# Mutating a nanobody against a Prevotella pyrophosphokinase

The target is 2-amino-4-hydroxy-6-hydroxymethyldihydropteridine pyrophosphokinase from Prevotella.

Target sequence: MKVIITLGSNYNQEENIRKAKERLKELFPNICFSEQKWTEPIGIVSDRFLNCIATFETSYPQAIIERYFKQIETELGDSHENHKNGLVRIDIDLIKYGNKTIRDIIWL

Starting nanobody, numbered sequentially: QLQLVESGGGLVQAGGSMRLSCAASRNIADDVLGWHRQAPGKQRELVAKINGEIIRYADSVKGRFTISRDNTKNTVYLQMNSLKVEDTAVYYCAAWEIELAISYWGQGTQVTVSS

Here is the predicted structure of the unmutated complex.
């Protein structure tokens, strides 16, 4: 299955994106990343987001890879308190799984 | 690597309708496609976007504008109904190559809505 995901961060953005990329490479060695892009926040009041696209292939089911993404987010310090205050250390969102589009990319 | 050419703009009376077309130079089935507009002295803003089966509209155009595409013709459309003077702008077609995070833009077509 070909998988497309987004990475986004509005807090310590370059460091948190770097850490997320490292963890994703460990799980998905064939992963490729796009150039990073700064965007204004959408739907929240916060600092700017740093974003990128990543693409990899996997035999894991969708639910399993989403669980891995949640583990990485938690490991990098995401919490209920941070999200409540508009801080996103890291978001890893599934966009496409095989031929199925799961989410829009809002920062286009 | 991708050329986008808009057509269909022009002058229209308020309350009228207009359909914009955007011809792409290659297959666009896997791209995110959209329309943006820029009024004089304002920033460019999203009007409508298609990503797979997900469609999004700016609040100012919901219920009046419809984006669609025909992948067999490599063409994106914007049907604009119930046009208002504030819809006057240059309208740009856009496409995104998702994997590369690269955008492509047309040169724009003028839409002028007269009262």
């Amino acid at each position: 299955m070909k998988v497309i995901i987004t990475l986004g961060s509005n807090y310590n953005q370059e460091e948190n994106i770097r850490k997320a990329k490292e963890r994703l490479k460990e799980l998905f060695p064939n992963i490729c990343f796009s150039e990073q892009k700064w965007t204004e926040p959408i739907g929240i009041v916060s600092d700017r987001f740093l974003n990128c696209i990543a693409t990899f292939e996997t035999s894991y089911p969708q639910a399993i890879i989403e669980r891995y993404f949640k583990q990485i987010e938690t490991e990098l310090g995401d919490s209920h308190e941070n999200h409540k205050n508009g801080l996103v250390r890291i978001d890893i969102d599934l966009i496409k799984y095989g031929n199925k589009t799961i989410r829009d990319i809002i920062w286009l | 690597q991708l050329q986008l050419v808009e057509s269909g703009g022009g002058l229209v009376q308020a309350g009228g309708s207009m359909r914009l077309s955007c011809a792409a130079s290659r297959n666009i089935a896997d791209d995110v496609l959209g329309w943006h507009r820029q009024a004089p002295g304002k920033q460019r803003e999203l009007v409508a976007k298609i990503n797979g089966e997900i469609i999004r509209y700016a609040d100012s155009v919901k219920g009046r504008f419809t984006i669609s595409r025909d992948n067999t013709k490599n063409t994106v459309y914007l049907q604009m109904n119930s046009l208002k003077v504030e819809d006057t702008a240059v309208y740009y077609c856009a496409a995104w190559e998702i994997e590369l995070a690269i955008s492509y833009w047309g040169q724009g077509t003028q839409v002028t809505v007269s009262s």

All structures and effects on binding described here are computed predictions, not measurements.

## E99D

Problem: Would E99D, in CDR3, make the binder better?

Solution: Probably not; it looks worse. Binder E99 forms a salt bridge with K2 on a target strand. Aspartate keeps the charge but is one carbon shorter, so reach may matter, though the variant cannot be placed reliably enough to tell.

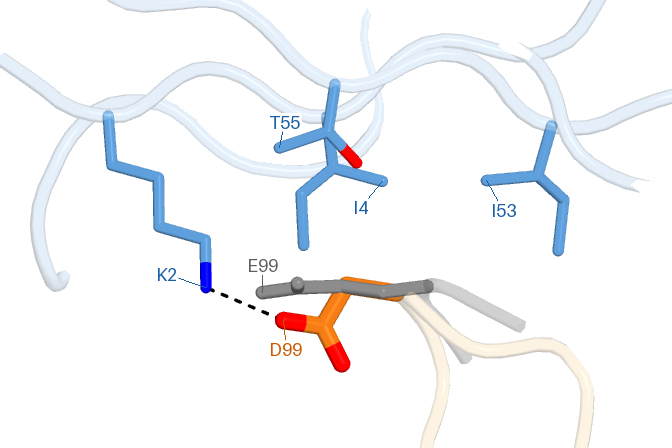
E99D near target K2, I4, I53 and T55, with the old side chain gray, the new one orange and target residues blue. These views use one predicted model apiece and draw its polar contacts as dashes; the text follows the consensus of the predictions, so the two can differ.

## N51Y

Problem: Is the N51Y variant predicted to bind worse than the incumbent, the best design so far?

Solution: No, better, and it becomes the incumbent. This CDR2 position trades a hydrogen bond to target D104 for packing against target I95 and T101, whose nonpolar groups can accommodate a ring. Binder I98 also gains contact with target I53 and I105, so the benefit may be partly indirect.

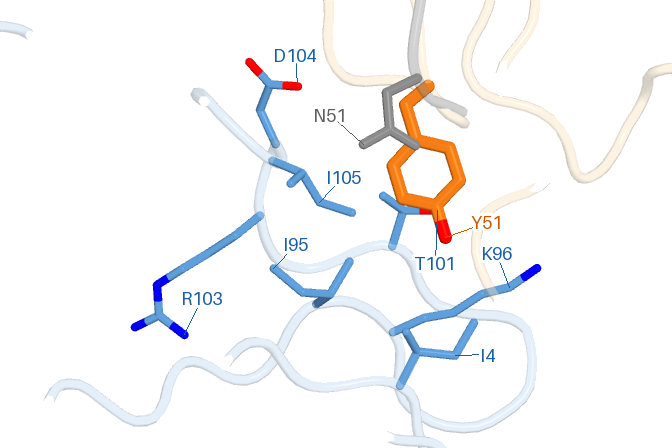
N51Y near target I95, T101 and D104.

## D30S, R56K, W96L and I98W

Problem: Do D30S, R56K, W96L and I98W together weaken or strengthen the predicted association?

Solution: They weaken it greatly. In the incumbent, binder D30 and R56 form salt bridges with target K96 and D104, respectively. Binder W96 rests on target L108, and binder I98 on target I53 and I105. The variant has no trustworthy pose, and no single mutation can be blamed.

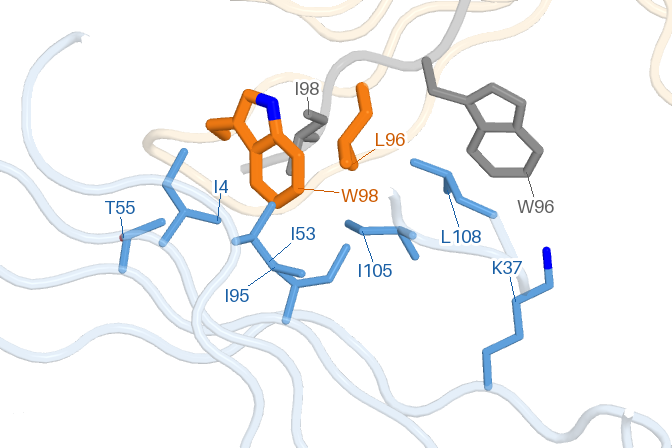
I98W and W96L near target I53, I105 and L108.

## A101S

Problem: Would A101S, in CDR3, improve the binder?

Solution: Probably not; it looks unchanged, and alanine stays. Both small side chains only graze target S34 and I53, so the added hydroxyl appears to contribute little.

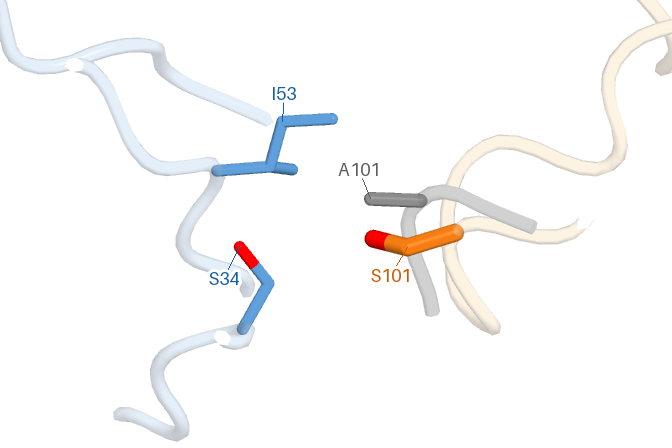
A101S beside target S34 and I53.

## A101M

Problem: Is the A101M variant expected to bind worse than the incumbent?

Solution: No, better, and it is carried forward. Where alanine skims the surface, methionine lies against target S34, K37, I53 and W107. Its long, flexible side chain plausibly buries surface that alanine and serine cannot reach.

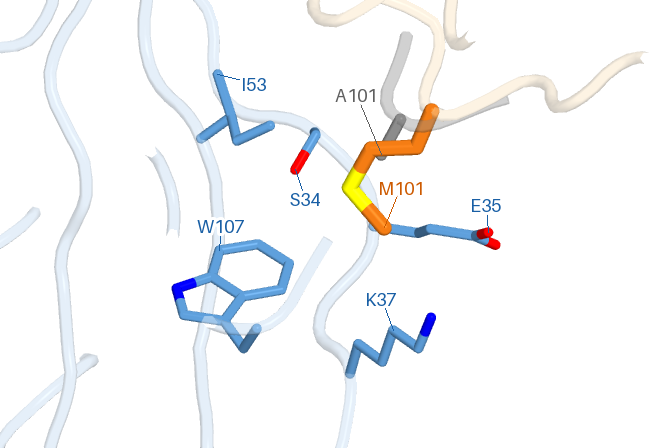
A101M near target S34, K37, I53 and W107.

## S103W

Problem: Does S103W, in CDR3, weaken or strengthen the modelled association?

Solution: It weakens it. Serine has no lasting target contact, whereas tryptophan packs against target L108. However, binder K49 loses its hydrogen bond to the backbone of that same leucine, which may cost more than the packing returns.

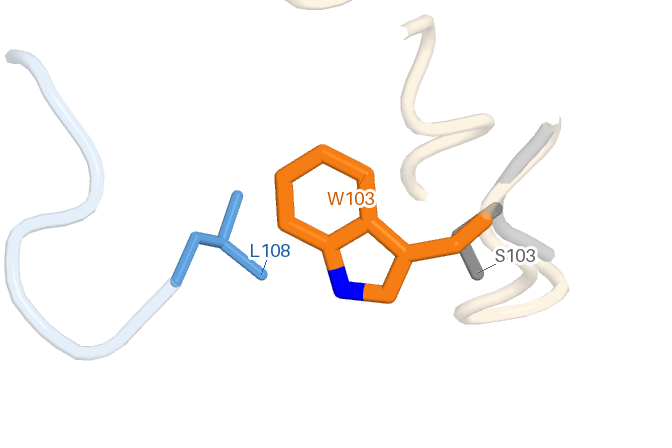
S103W beside target L108.

## I55K

Problem: Would I55K, in CDR2, make the binder better?

Solution: Probably not; it looks the same, and the incumbent stays. Neither side chain holds a contact with the target, so the new charge seems to have no partner there.

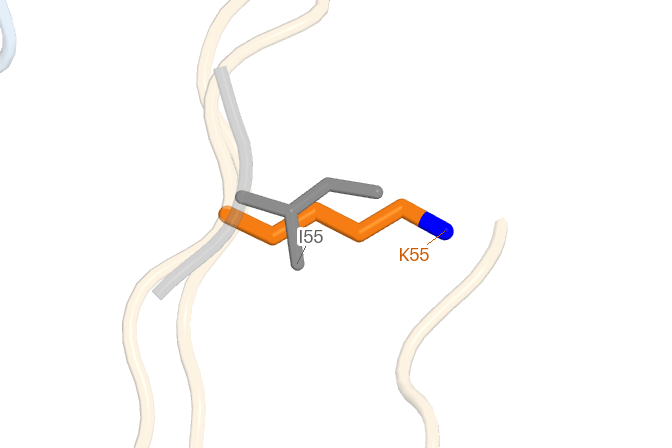
I55K, with no target residue close enough to draw.

## G52N

Problem: Is the G52N variant predicted to bind worse than the incumbent?

Solution: Yes, worse. This CDR2 glycine only brushes target T101, while asparagine packs against it and adds a hydrogen bond. These contacts do not explain the decline; perhaps the loop needs a backbone shape that glycine adopts more easily.

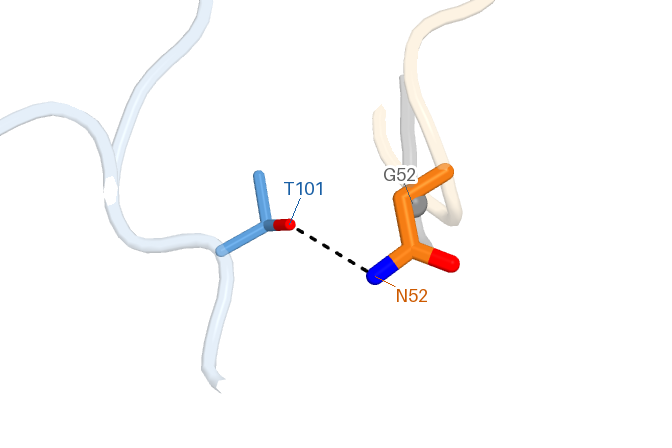
G52N beside target T101.

## L33A, W96F, M101S and S103W

Problem: Do L33A, W96F, M101S and S103W together weaken or strengthen the computed association?

Solution: They strengthen it, and all four enter the incumbent. Binder F96 reaches target I53 as well as L108, where W96 met only L108. Binder W103 adds packing on L108, while binder I98 and E99 gain packing on target I4 and K2, respectively. Binder S101 gives up methionine's broad contact, and position 33 in CDR1 has no stable target contact either way.

The smaller ring at 96 may let CDR3 settle differently, but this variant cannot apportion credit. It does show that a mutation unfavorable alone, S103W, can belong to a favorable set.

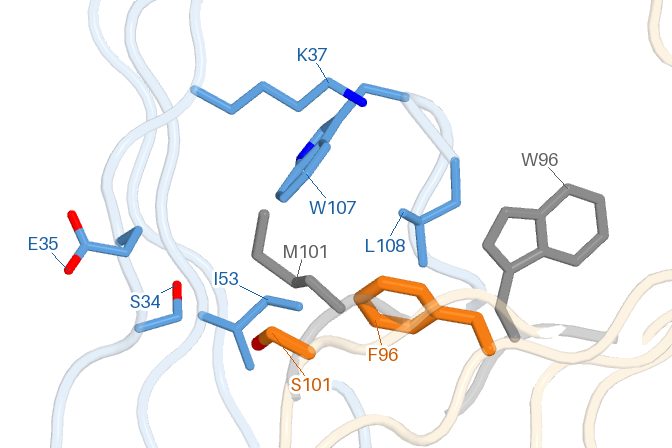
M101S and W96F near target S34, K37, I53, W107 and L108.

## A33L, Y51N, F96W and W103A

Problem: Would A33L, Y51N, F96W and W103A together improve the binder?

Solution: Probably not; it looks far worse. Binder N51 exchanges packing on target I95 and T101 for a hydrogen bond to D104. Binder W96 keeps target L108 but meets K37 instead of I53. Binder A103 loses target L108, binder E99 loses its packing on target K2, and binder position 33 still has no partner. Any of the lost packing could contribute.

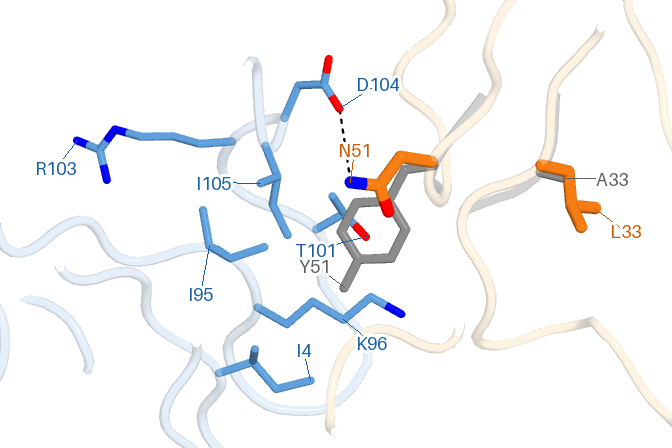
Y51N and A33L, with target I95, T101 and D104.

## Y51Q, I54H, R56K and W103L

Problem: Is the variant with Y51Q, I54H, R56K and W103L expected to bind worse than the incumbent?

Solution: Yes, much worse. Three CDR2 contact residues change at once: Y51 (against target I95 and T101), I54 (against target T101 and R103) and R56 (paired with target D104). The binder's W103 ring on target L108 goes too. Without a dependable pose, the new contacts are unknown.

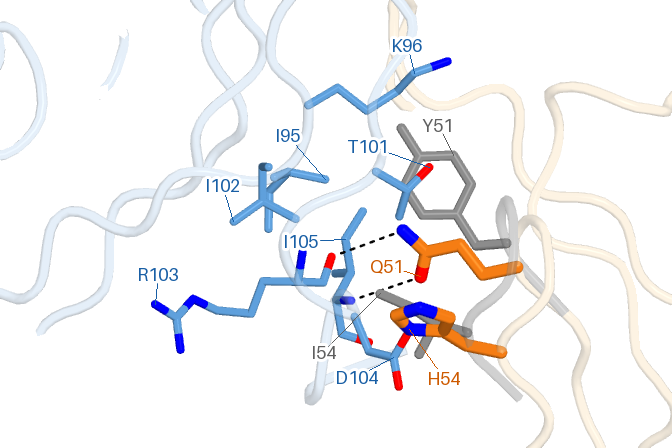
Y51Q and I54H near target I95, T101, R103 and D104.

## F96W

Problem: Does F96W alone weaken or strengthen the predicted association?

Solution: It weakens it sharply. Both rings lie against target I53 and L108, so the contacts offer no explanation; tryptophan may be too bulky in this version of CDR3. The result isolates binder F96 as important to the incumbent, and could account for the earlier decline of the combination containing F96W.

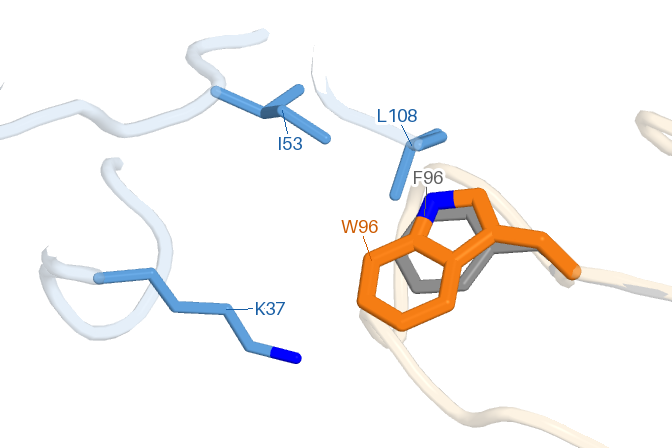
F96W near target K37, I53 and L108.

## E53D

Problem: Would E53D, in CDR2, make the binder better?

Solution: Probably not; it looks unchanged, and glutamate stays. Neither acid engages the target consistently, which may be why length makes little difference here.

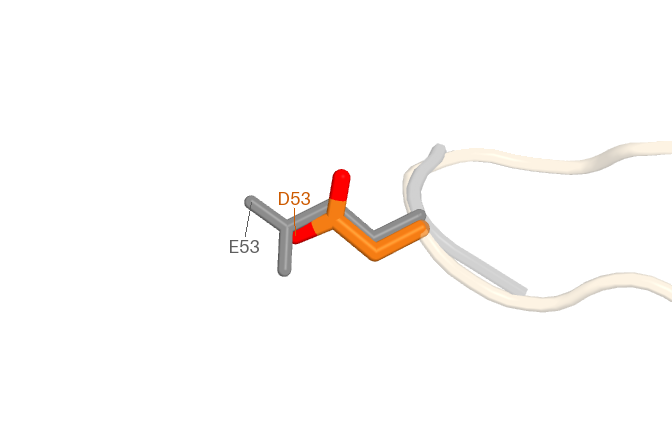
E53D, with no target residue near enough to show.

## D30E, Y51H, G52K and I54V

Problem: Is the variant with D30E, Y51H, G52K and I54V predicted to bind worse than the incumbent?

Solution: Yes, far worse. The mutations alter the CDR1 acid paired with target K96 and the CDR2 patch facing target I95, T101 and R103. The variant's placement is too uncertain to assign contacts. Losing binder G52 is a suspect, given G52N, but is not isolated here.

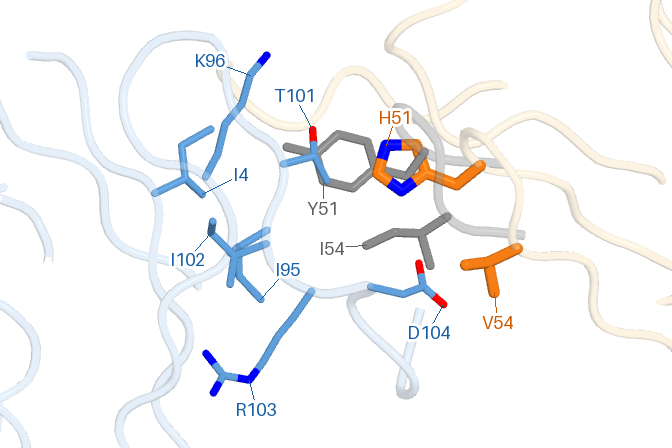
Y51H and I54V near target I95, T101 and R103.

## Y51A

Problem: Does Y51A weaken or strengthen the modelled association?

Solution: It does neither, and tyrosine stays. Alanine gives up the packing on target I95 and T101 and only grazes T101 and D104. The ring therefore seems dispensable in this incumbent. The earlier gain from N51Y may owe something to removing asparagine, or later mutations may have made the ring redundant.

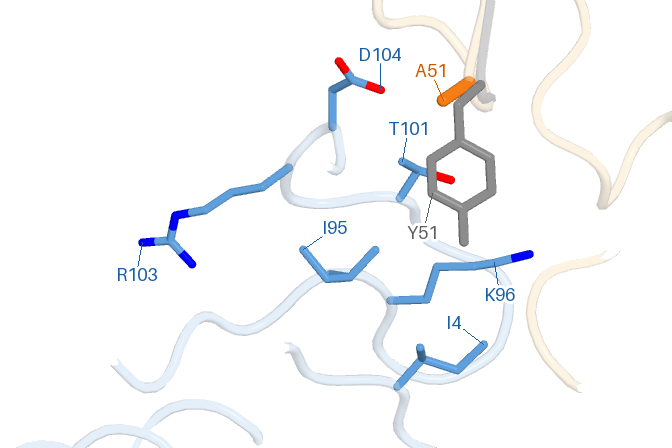
Y51A near target I95, T101 and D104.

## D30E

Problem: Would D30E, in CDR1, improve the binder?

Solution: Probably not; it looks comparable, and aspartate stays. Both acids form the salt bridge with target K96, whose flexible side chain presumably accommodates either length.

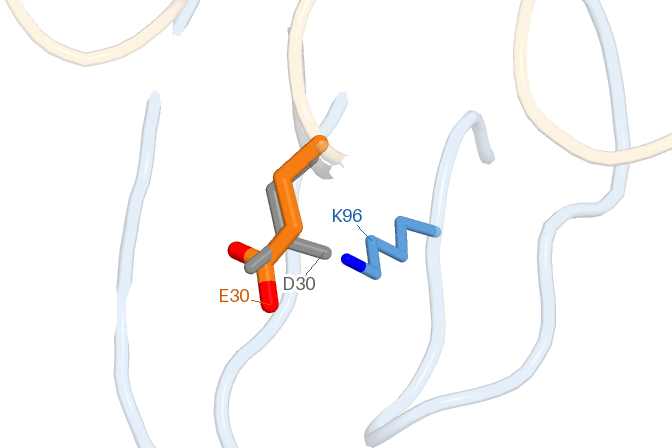
D30E beside target K96.

## The final design and what the target wants

The best design carries L33A, N51Y, W96F, A101S and S103W. It is predicted to bind far better than the starting nanobody, with moderate confidence in the modelled interface.

Final sequence: QLQLVESGGGLVQAGGSMRLSCAASRNIADDVAGWHRQAPGKQRELVAKIYGEIIRYADSVKGRFTISRDNTKNTVYLQMNSLKVEDTAVYYCAAFEIELSIWYWGQGTQVTVSS

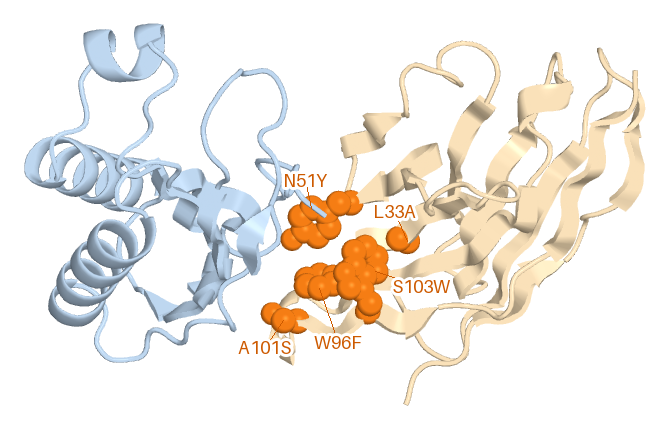
The final complex, with the target pale blue, the binder pale orange and side chains that differ from the start as orange spheres.

The predictions favor a hydrophobic CDR3 spanning target strand residues I4 and I53 and the terminal L108. Binder I98 covers I4 and I53, binder F96 covers I53 and L108, and binder W103 also rests on L108. The clearest preference is phenylalanine over tryptophan at 96. Other choices depend on context: W103 is unfavorable when introduced alone, and methionine at 101 helps an earlier incumbent but is absent from the best.

Around this patch, the favored designs keep complementary charges: either acid at binder position 30 for target K96, glutamate at 99 for target K2, and binder K49 and R56 for target D104. K49 also hydrogen-bonds to the target backbone at I105 and L108. In CDR2, I54 lies against target T101 and R103, while position 51 accepts tyrosine or alanine.

The predictions argue against shortening binder E99, replacing binder G52, or assuming that an added contact is a gain. The mutations tried at binder positions 53 and 55, which lack stable target contacts, offer no predicted benefit.